# A minibinder against a DUF1476 protein

The starting design was a 75-residue helical minibinder that laid its second and third helices against a DUF1476 domain-containing protein from Alphaproteobacteria. All structures and binding effects described here were calculated, and none was measured in a laboratory.

Target sequence: MSTFDNRERAEENRFAHDQELAFKARVKRARLLAAWAGPQIGRADIAAYGDELIDADMKQPGDEDIIAQLLADFAAANVETSRHVIEVQLQRLGEEAKAAVLAQG

Starting binder: SEEEIEEERREIKEEALEIMEEAKEKFGGKNPRLEQLIRILESMLKNASTEEDYEDIQIVIKKIRRFIEELEKEQ

Folding the sequences together gives this model.
């Protein structure tokens, strides 16, 4: 096994781990969003609500599905919100989630 | 119980291996997005130690399964 083969294998493992951390951060963001939104809209089981948001977020690339889910859930609870309010939380809690995942890893 | 937790983790790992094998058999490594998800799952399996880690593994398995179903509908 050559030195170049070892370096390529190490770089591939690091890349895969970086993708893992990014995936974990996205899941953590959904959990943090559930903790932020759930009390406002009367969801008692925050973990279960987090699972619902994770499912929505995993349907397609991008944030449209989780944003749509949150808008619908606030509307169903008769709690005022907006796409802008939700986008602010996505950004803030996304940064928090990334920091938390990196602190673990 | 600790024995039940370890059995559940074993079952999760088995499910992960099965879905990755199914993906490779059906698509032969030709779908870049599916291959990316498989690489993520493999890295998670190597590094998993906490309950949250195994919950995240289940999420990736679910995503791979849904993606396989979408690809099969397009065939």
């Amino acid at each position: 096994m050559s030195t170049f083969d070892n370096r390529e294998r190490a770089e591939e493992n690091r890349f895969a781990h970086d993708q893992e951390l990014a995936f974990k951060a996205r899941v953590k963001r959904a959990r943090l969003l559930a903790a932020w939104a759930g009390p406002q809209i009367g969801r008692a089981d925050i973990a279960a609500y987090g699972d619902e948001l994770i499912d929505a977020d995993m349907k397609q690339p991008g944030d449209e599905d989780i944003i749509a889910q949150l808008l619908a859930d606030f509307a169903a609870a008769n709690v005022e919100t907006s796409r802008h309010v939700i986008e602010v939380q996505l950004q803030r809690l996304g940064e928090e989630a990334k920091a938390a995942v990196l602190a673990q890893g | 119980s600790e024995e039940e937790i370890e059995e559940e983790r074993r079952e999760i790992k088995e499910e992960a291996l099965e879905i990755m094998e199914e993906a490779k058999e059906k698509f032969g490594g030709k779908n870049p997005r599916l291959e990316q998800l498989i690489r993520i799952l493999e890295s998670m399996l190597k590094n998993a130690s906490t309950e949250e880690d195994y919950e995240d593994i289940q999420i990736v398995i679910k995503k791979i399964r849904r993606f396989i179903e979408e690809l099969e509908k397009e065939q």

The binder's Ile40, Met44, Ile59 and Val60 gathered around target Phe23. Nearby, its acidic residues 52, 53, 55 and 56 paired with target Lys24, Lys28 and Arg31. Below, residues belong to the binder unless marked as the target's.

## Valine in place of Ile40, glutamine in place of Met44 and Glu55

Ile40 and Met44 had packed against target Phe23 and its neighbors, while Glu55 paired with target Arg31. When these substitutions went in, predicted affinity fell sharply. The mutant had no reliable pose, perhaps because smaller or more polar side chains covered the aromatic ring poorly.

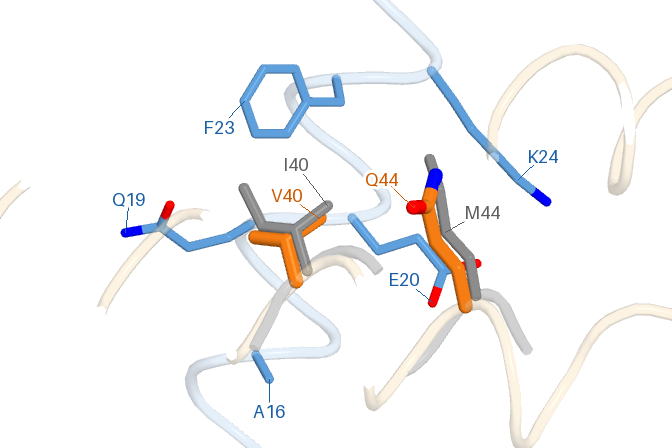
Val40 and Gln44 near target Gln19, Glu20 and Phe23, with old side chains gray, new ones orange and target residues blue. Each close-up shows one of several predicted models, with close polar atoms joined by dashes; only those that persist from model to model count as bonds in the text.

## Glutamate in place of Gln36 and Asp56, aspartate in place of Glu55

Gln36 had touched target Gln19, and both acids paired with target Arg31. After these substitutions, the binder was predicted to bind far more loosely. Glu36 hydrogen-bonded to target Gln19, but Asp55 scarcely reached the arginine and Glu56 switched to target Lys24. Side-chain length seemed to matter even with charge preserved.

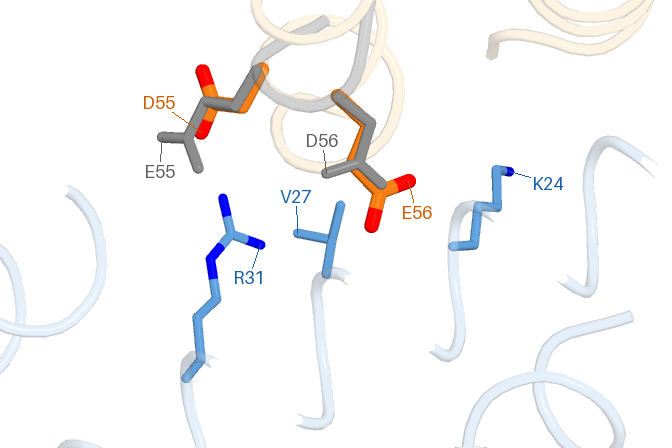
Glu56 and Asp55 with target Lys24, Val27 and Arg31.

## Proline in place of Met44, methionine in place of Ile59, tyrosine in place of Lys62

Met44 and Ile59 had contacted target Phe23, and Lys62 paired with target Asp55. Computed affinity dropped far below the starting design's. No dependable pose emerged. Proline may have distorted helix 2, and tyrosine could not supply a salt bridge.

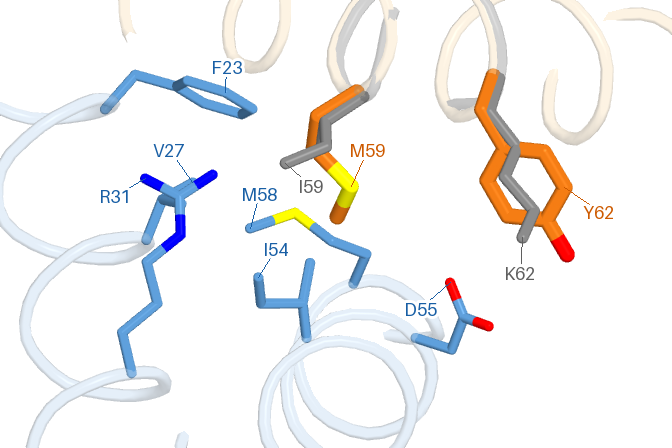
Met59 and Tyr62 overlaid on the earlier pose, near target Phe23, Ile54 and Asp55.

## Lysine in place of Glu14, alanine in place of Ile40, arginine in place of Asn47

Glu14 had no lasting target contact, Ile40 touched target Gln19 and Phe23, and Asn47 hydrogen-bonded to target His17 and Glu20. With these changes, predicted affinity fell. Ala40 no longer reached the phenylalanine and Arg47 merely leaned on the histidine. Those losses probably outweighed a new contact between Arg39 and target Ala16.

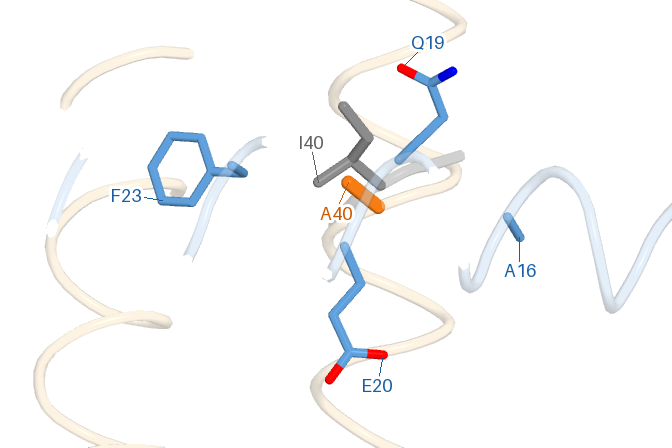
Ala40 with target Gln19 and Phe23.

## Phenylalanine in place of Arg39, histidine in place of Asp56, glutamine in place of Arg66

Both arginines had only grazed the target, whereas Asp56 paired with target Arg31. The mutant was expected to bind much more loosely. Phe39 and His56 found new packing, but the Asp56 salt bridge vanished, as did the one from Glu52 to target Lys28. The added packing apparently could not compensate.

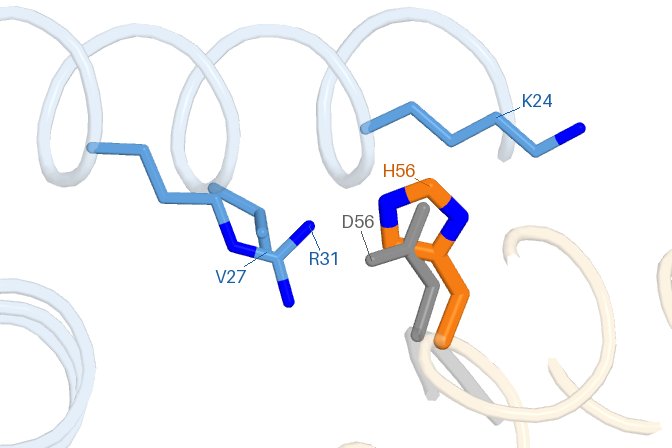
His56 with target Lys24, Val27 and Arg31.

## Tyrosine in place of Glu52, glutamine in place of Glu55, methionine in place of Lys63

The glutamates had paired with target Arg31, Glu52 also with target Lys28, and Lys63 hydrogen-bonded to the backbone of target Met58. Modelled affinity decreased steeply. Met63 packed against target Phe23 and Met58, but Tyr52 and Gln55 made little contact, plausibly leaving the basic patch short of partners.

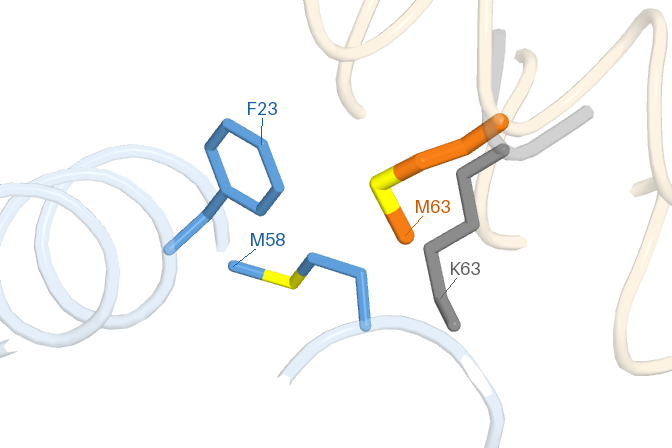
Met63 with target Phe23 and Met58.

## Lysine in place of Gln36, arginine in place of Lys46 and Glu55

Gln36 had rested on target Gln19, Lys46 brushed target Asn13, and Glu55 paired with target Arg31. When these substitutions went in, predicted affinity rose, and this mutant became the best design so far. The contacts did not explain the gain: Lys36 and Arg46 changed little, and Arg55 put a like charge beside target Arg31. The Glu55 salt bridge appeared to be dispensable.

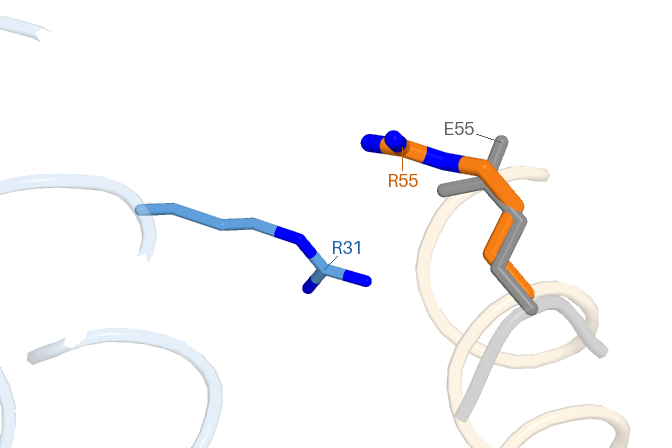
Arg55 with target Arg31.

## Tyrosine in place of Arg33, phenylalanine in place of Ile59 and Val60

Arg33 had no stable target contact, Ile59 touched target Phe23, Val27 and Ile54, and Val60 touched target Phe23. After these substitutions, the binder was predicted to bind tighter, and all three were carried forward.

Phe59 lay against target Asp51, Ile54 and Met58, while Phe60 stayed on target Phe23. Helix 2 lost some packing, but Asp56 gained a salt bridge to target Lys24, and Arg55 now paired with target Asp51. The larger rings may have filled the hydrophobic surface better, though neither was tested alone.

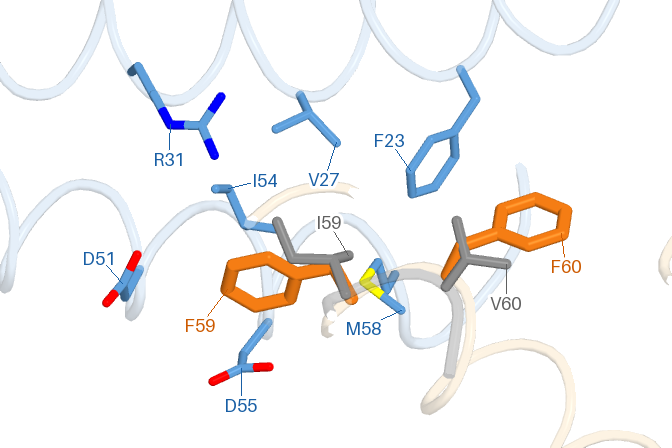
Phe59 and Phe60 with target Phe23, Asp51, Ile54 and Met58.

## Glutamate in place of Lys36, tyrosine in place of Asn47, tryptophan in place of Glu52

Lys36 had skimmed target Phe15, Asn47 hydrogen-bonded to target Glu20, and Glu52 bridged target Lys28 and Arg31. Computed affinity was far below that of the best design so far. The pose was uncertain, possibly because bulky rings had replaced two polar anchors.

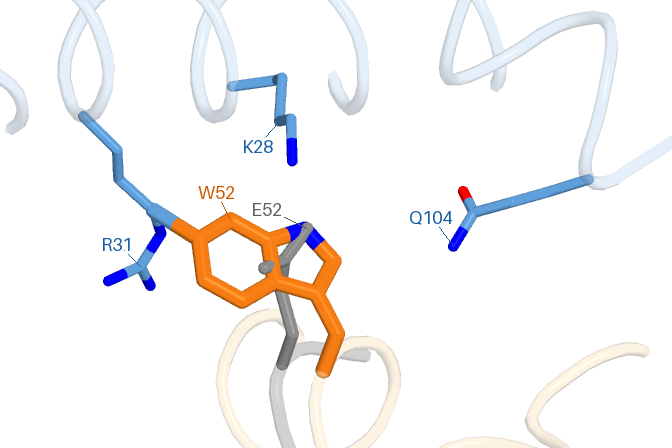
Trp52 with target Lys28 and Arg31.

## Glutamine in place of Glu52, phenylalanine in place of Arg55, isoleucine in place of Asp56

The two acids had engaged the target's basic patch, and Arg55 paired with target Asp51. With these substitutions, predicted affinity plunged. No convincing pose remained, consistent with the removal of three salt-bridging residues at once.

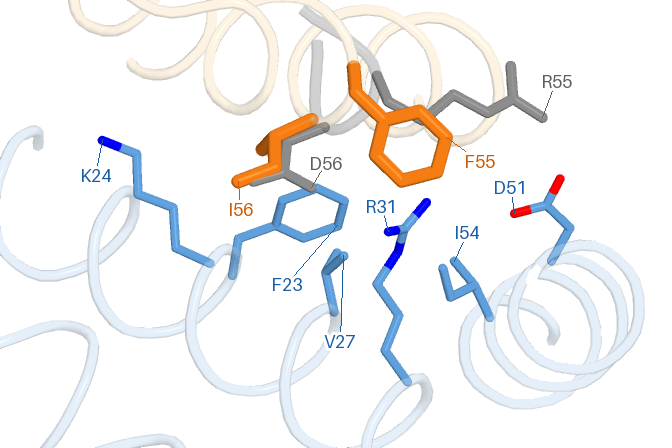
Ile56 and Phe55 with target Lys24, Arg31 and Asp51.

## Tyrosine in place of Arg55, isoleucine in place of Phe59, tryptophan in place of Arg66

Arg55 and Phe59 had both contacted target Asp51, Phe59 also reached target Ile54 and Met58, and Arg66 was peripheral. This mutant was predicted to bind more loosely. Tyr55 hydrogen-bonded to target Asp51, Trp66 touched target Lys59, and Ile59 resumed its original contacts. Asp56 lost target Lys24, suggesting that the earlier rearrangement had partly reversed.

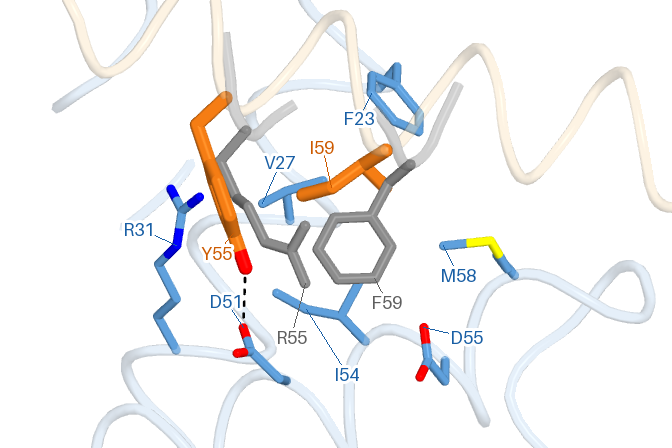
Ile59 and Tyr55 with target Phe23, Arg31, Asp51 and Ile54.

## Isoleucine in place of Asn47, valine in place of Phe60, glutamate in place of Lys63

Asn47 had hydrogen-bonded to target Glu20, Phe60 packed against target Phe23, and Lys63 made only glancing contacts. Modelled affinity decreased greatly, and no pose could be trusted. Valine had served at position 60 before, so the lost hydrogen bond or the charge reversal may have contributed.

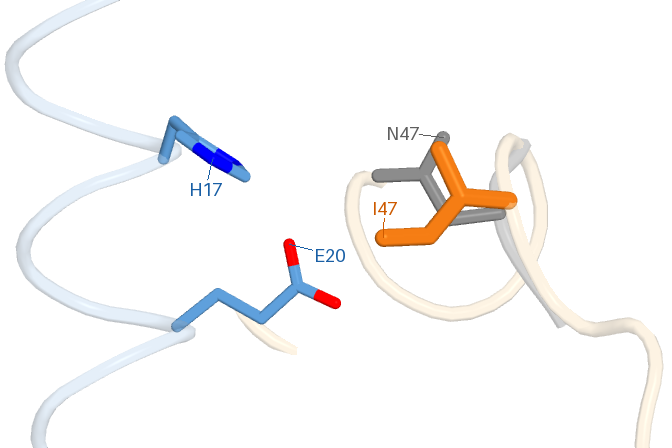
Ile47 with target His17 and Glu20.

## Threonine in place of Ser43 and Arg66, glutamate in place of Phe60

Ser43 had hydrogen-bonded to target Glu20, Phe60 met target Phe23, and Arg66 lay at the rim. When these substitutions went in, predicted affinity fell sharply. The mutant lacked a credible pose, perhaps because a charge had entered the hydrophobic center.

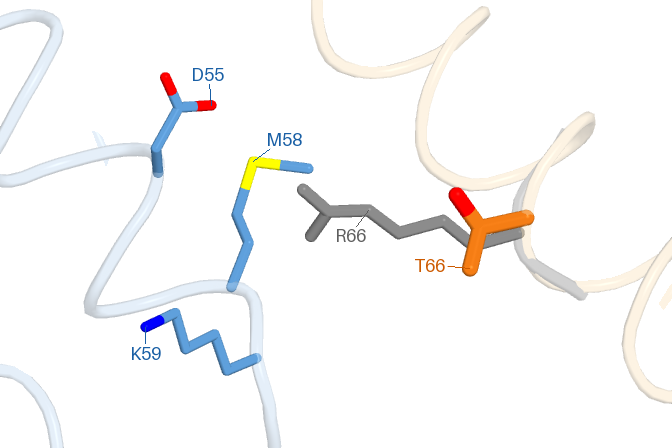
Thr66 overlaid on the earlier pose, near target Asp55, Met58 and Lys59.

## Phenylalanine in place of Lys36, glutamine in place of Glu52, glutamate in place of Lys63

The lysines had touched the target lightly, while Glu52 bridged target Lys28 and Arg31. The mutant was expected to bind far more loosely. Phe36 gained packing on target Phe15, Ala16 and Gln19. Gln52 still touched target Arg31 but formed no salt bridges, and Asp56 lost target Lys24. Position 52 seemed to need charge as well as shape.

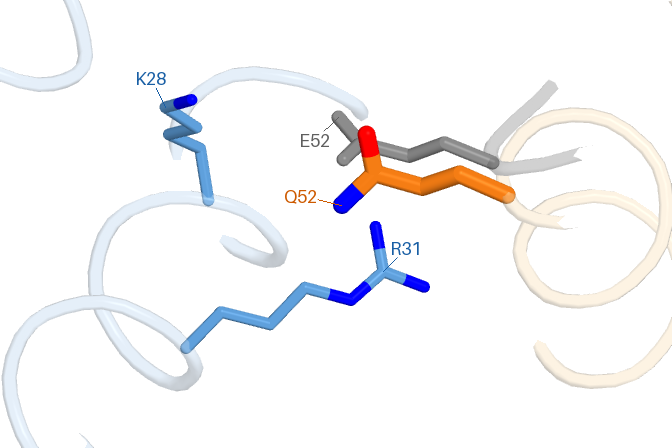
Gln52 with target Lys28 and Arg31.

## Tryptophan in place of Ile40, leucine in place of Phe59, tyrosine in place of Phe60

Ile40 had packed against target Gln19 and Glu20, and the two rings covered the hydrophobic patch. Computed affinity dropped far below that of the best design so far. With no reliable pose, crowding by tryptophan or burial of the tyrosine hydroxyl could only be suspected.

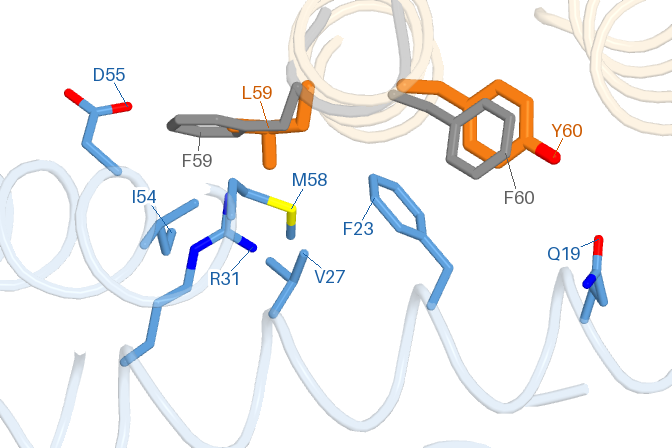
Leu59 and Tyr60 with target Phe23, Ile54 and Met58.

## Aspartate in place of Asn47, isoleucine in place of Asp56, glycine in place of Phe59

Asn47 had contacted target Glu20, Asp56 bridged target Lys24 and Arg31, and Phe59 lay on target Ile54 and Met58. With these changes, predicted affinity fell steeply, and the pose was unresolved. Aspartate may have repelled the glutamate, while the other substitutions removed salt-bridging and packing groups.

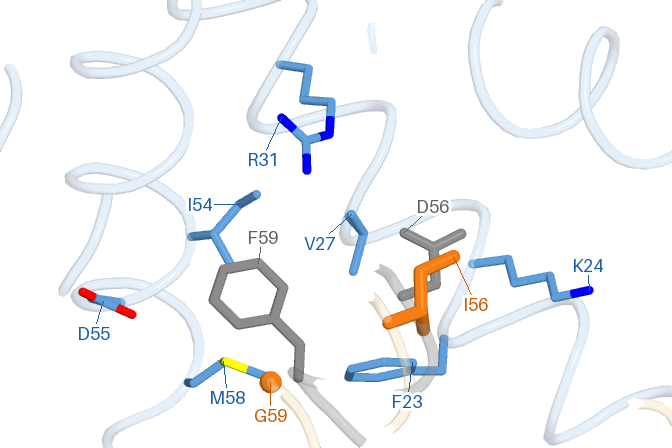
Ile56 and Gly59 with target Lys24, Arg31, Ile54 and Met58.

## The final design and what the target wants

The best design overall carried Tyr33, Lys36, Arg46, Arg55, Phe59 and Phe60. It had a confidently modelled interface and was predicted to bind far better than the starting design.

Final binder: SEEEIEEERREIKEEALEIMEEAKEKFGGKNPYLEKLIRILESMLRNASTEEDYRDIQFFIKKIRRFIEELEKEQ

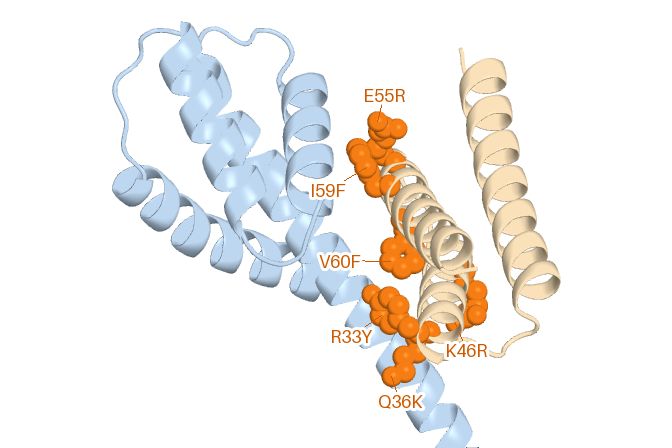
The final complex, with the target pale blue, the binder pale orange and the substituted side chains as orange spheres.

Because substitutions always came in threes, each position's role was inferred. The predictions favored a hydrophobic center, with Met44 and Phe60 on target Phe23, Phe59 on target Ile54 and Met58, and a medium-sized Ile40 alongside. Around it, they favored the small hydrogen-bond donors Ser43 and Asn47 facing target Glu20, and the acids Glu52, Asp53 and Asp56 facing target Lys24, Lys28 and Arg31. The basic Arg55 and Lys62 complemented target Asp51 and Asp55.

Every mutant that replaced Glu52 or Asp56 was predicted to bind much more weakly. The predictions also argued against proline, glycine or charge in the center, and against trading salt bridges for extra packing at the rim.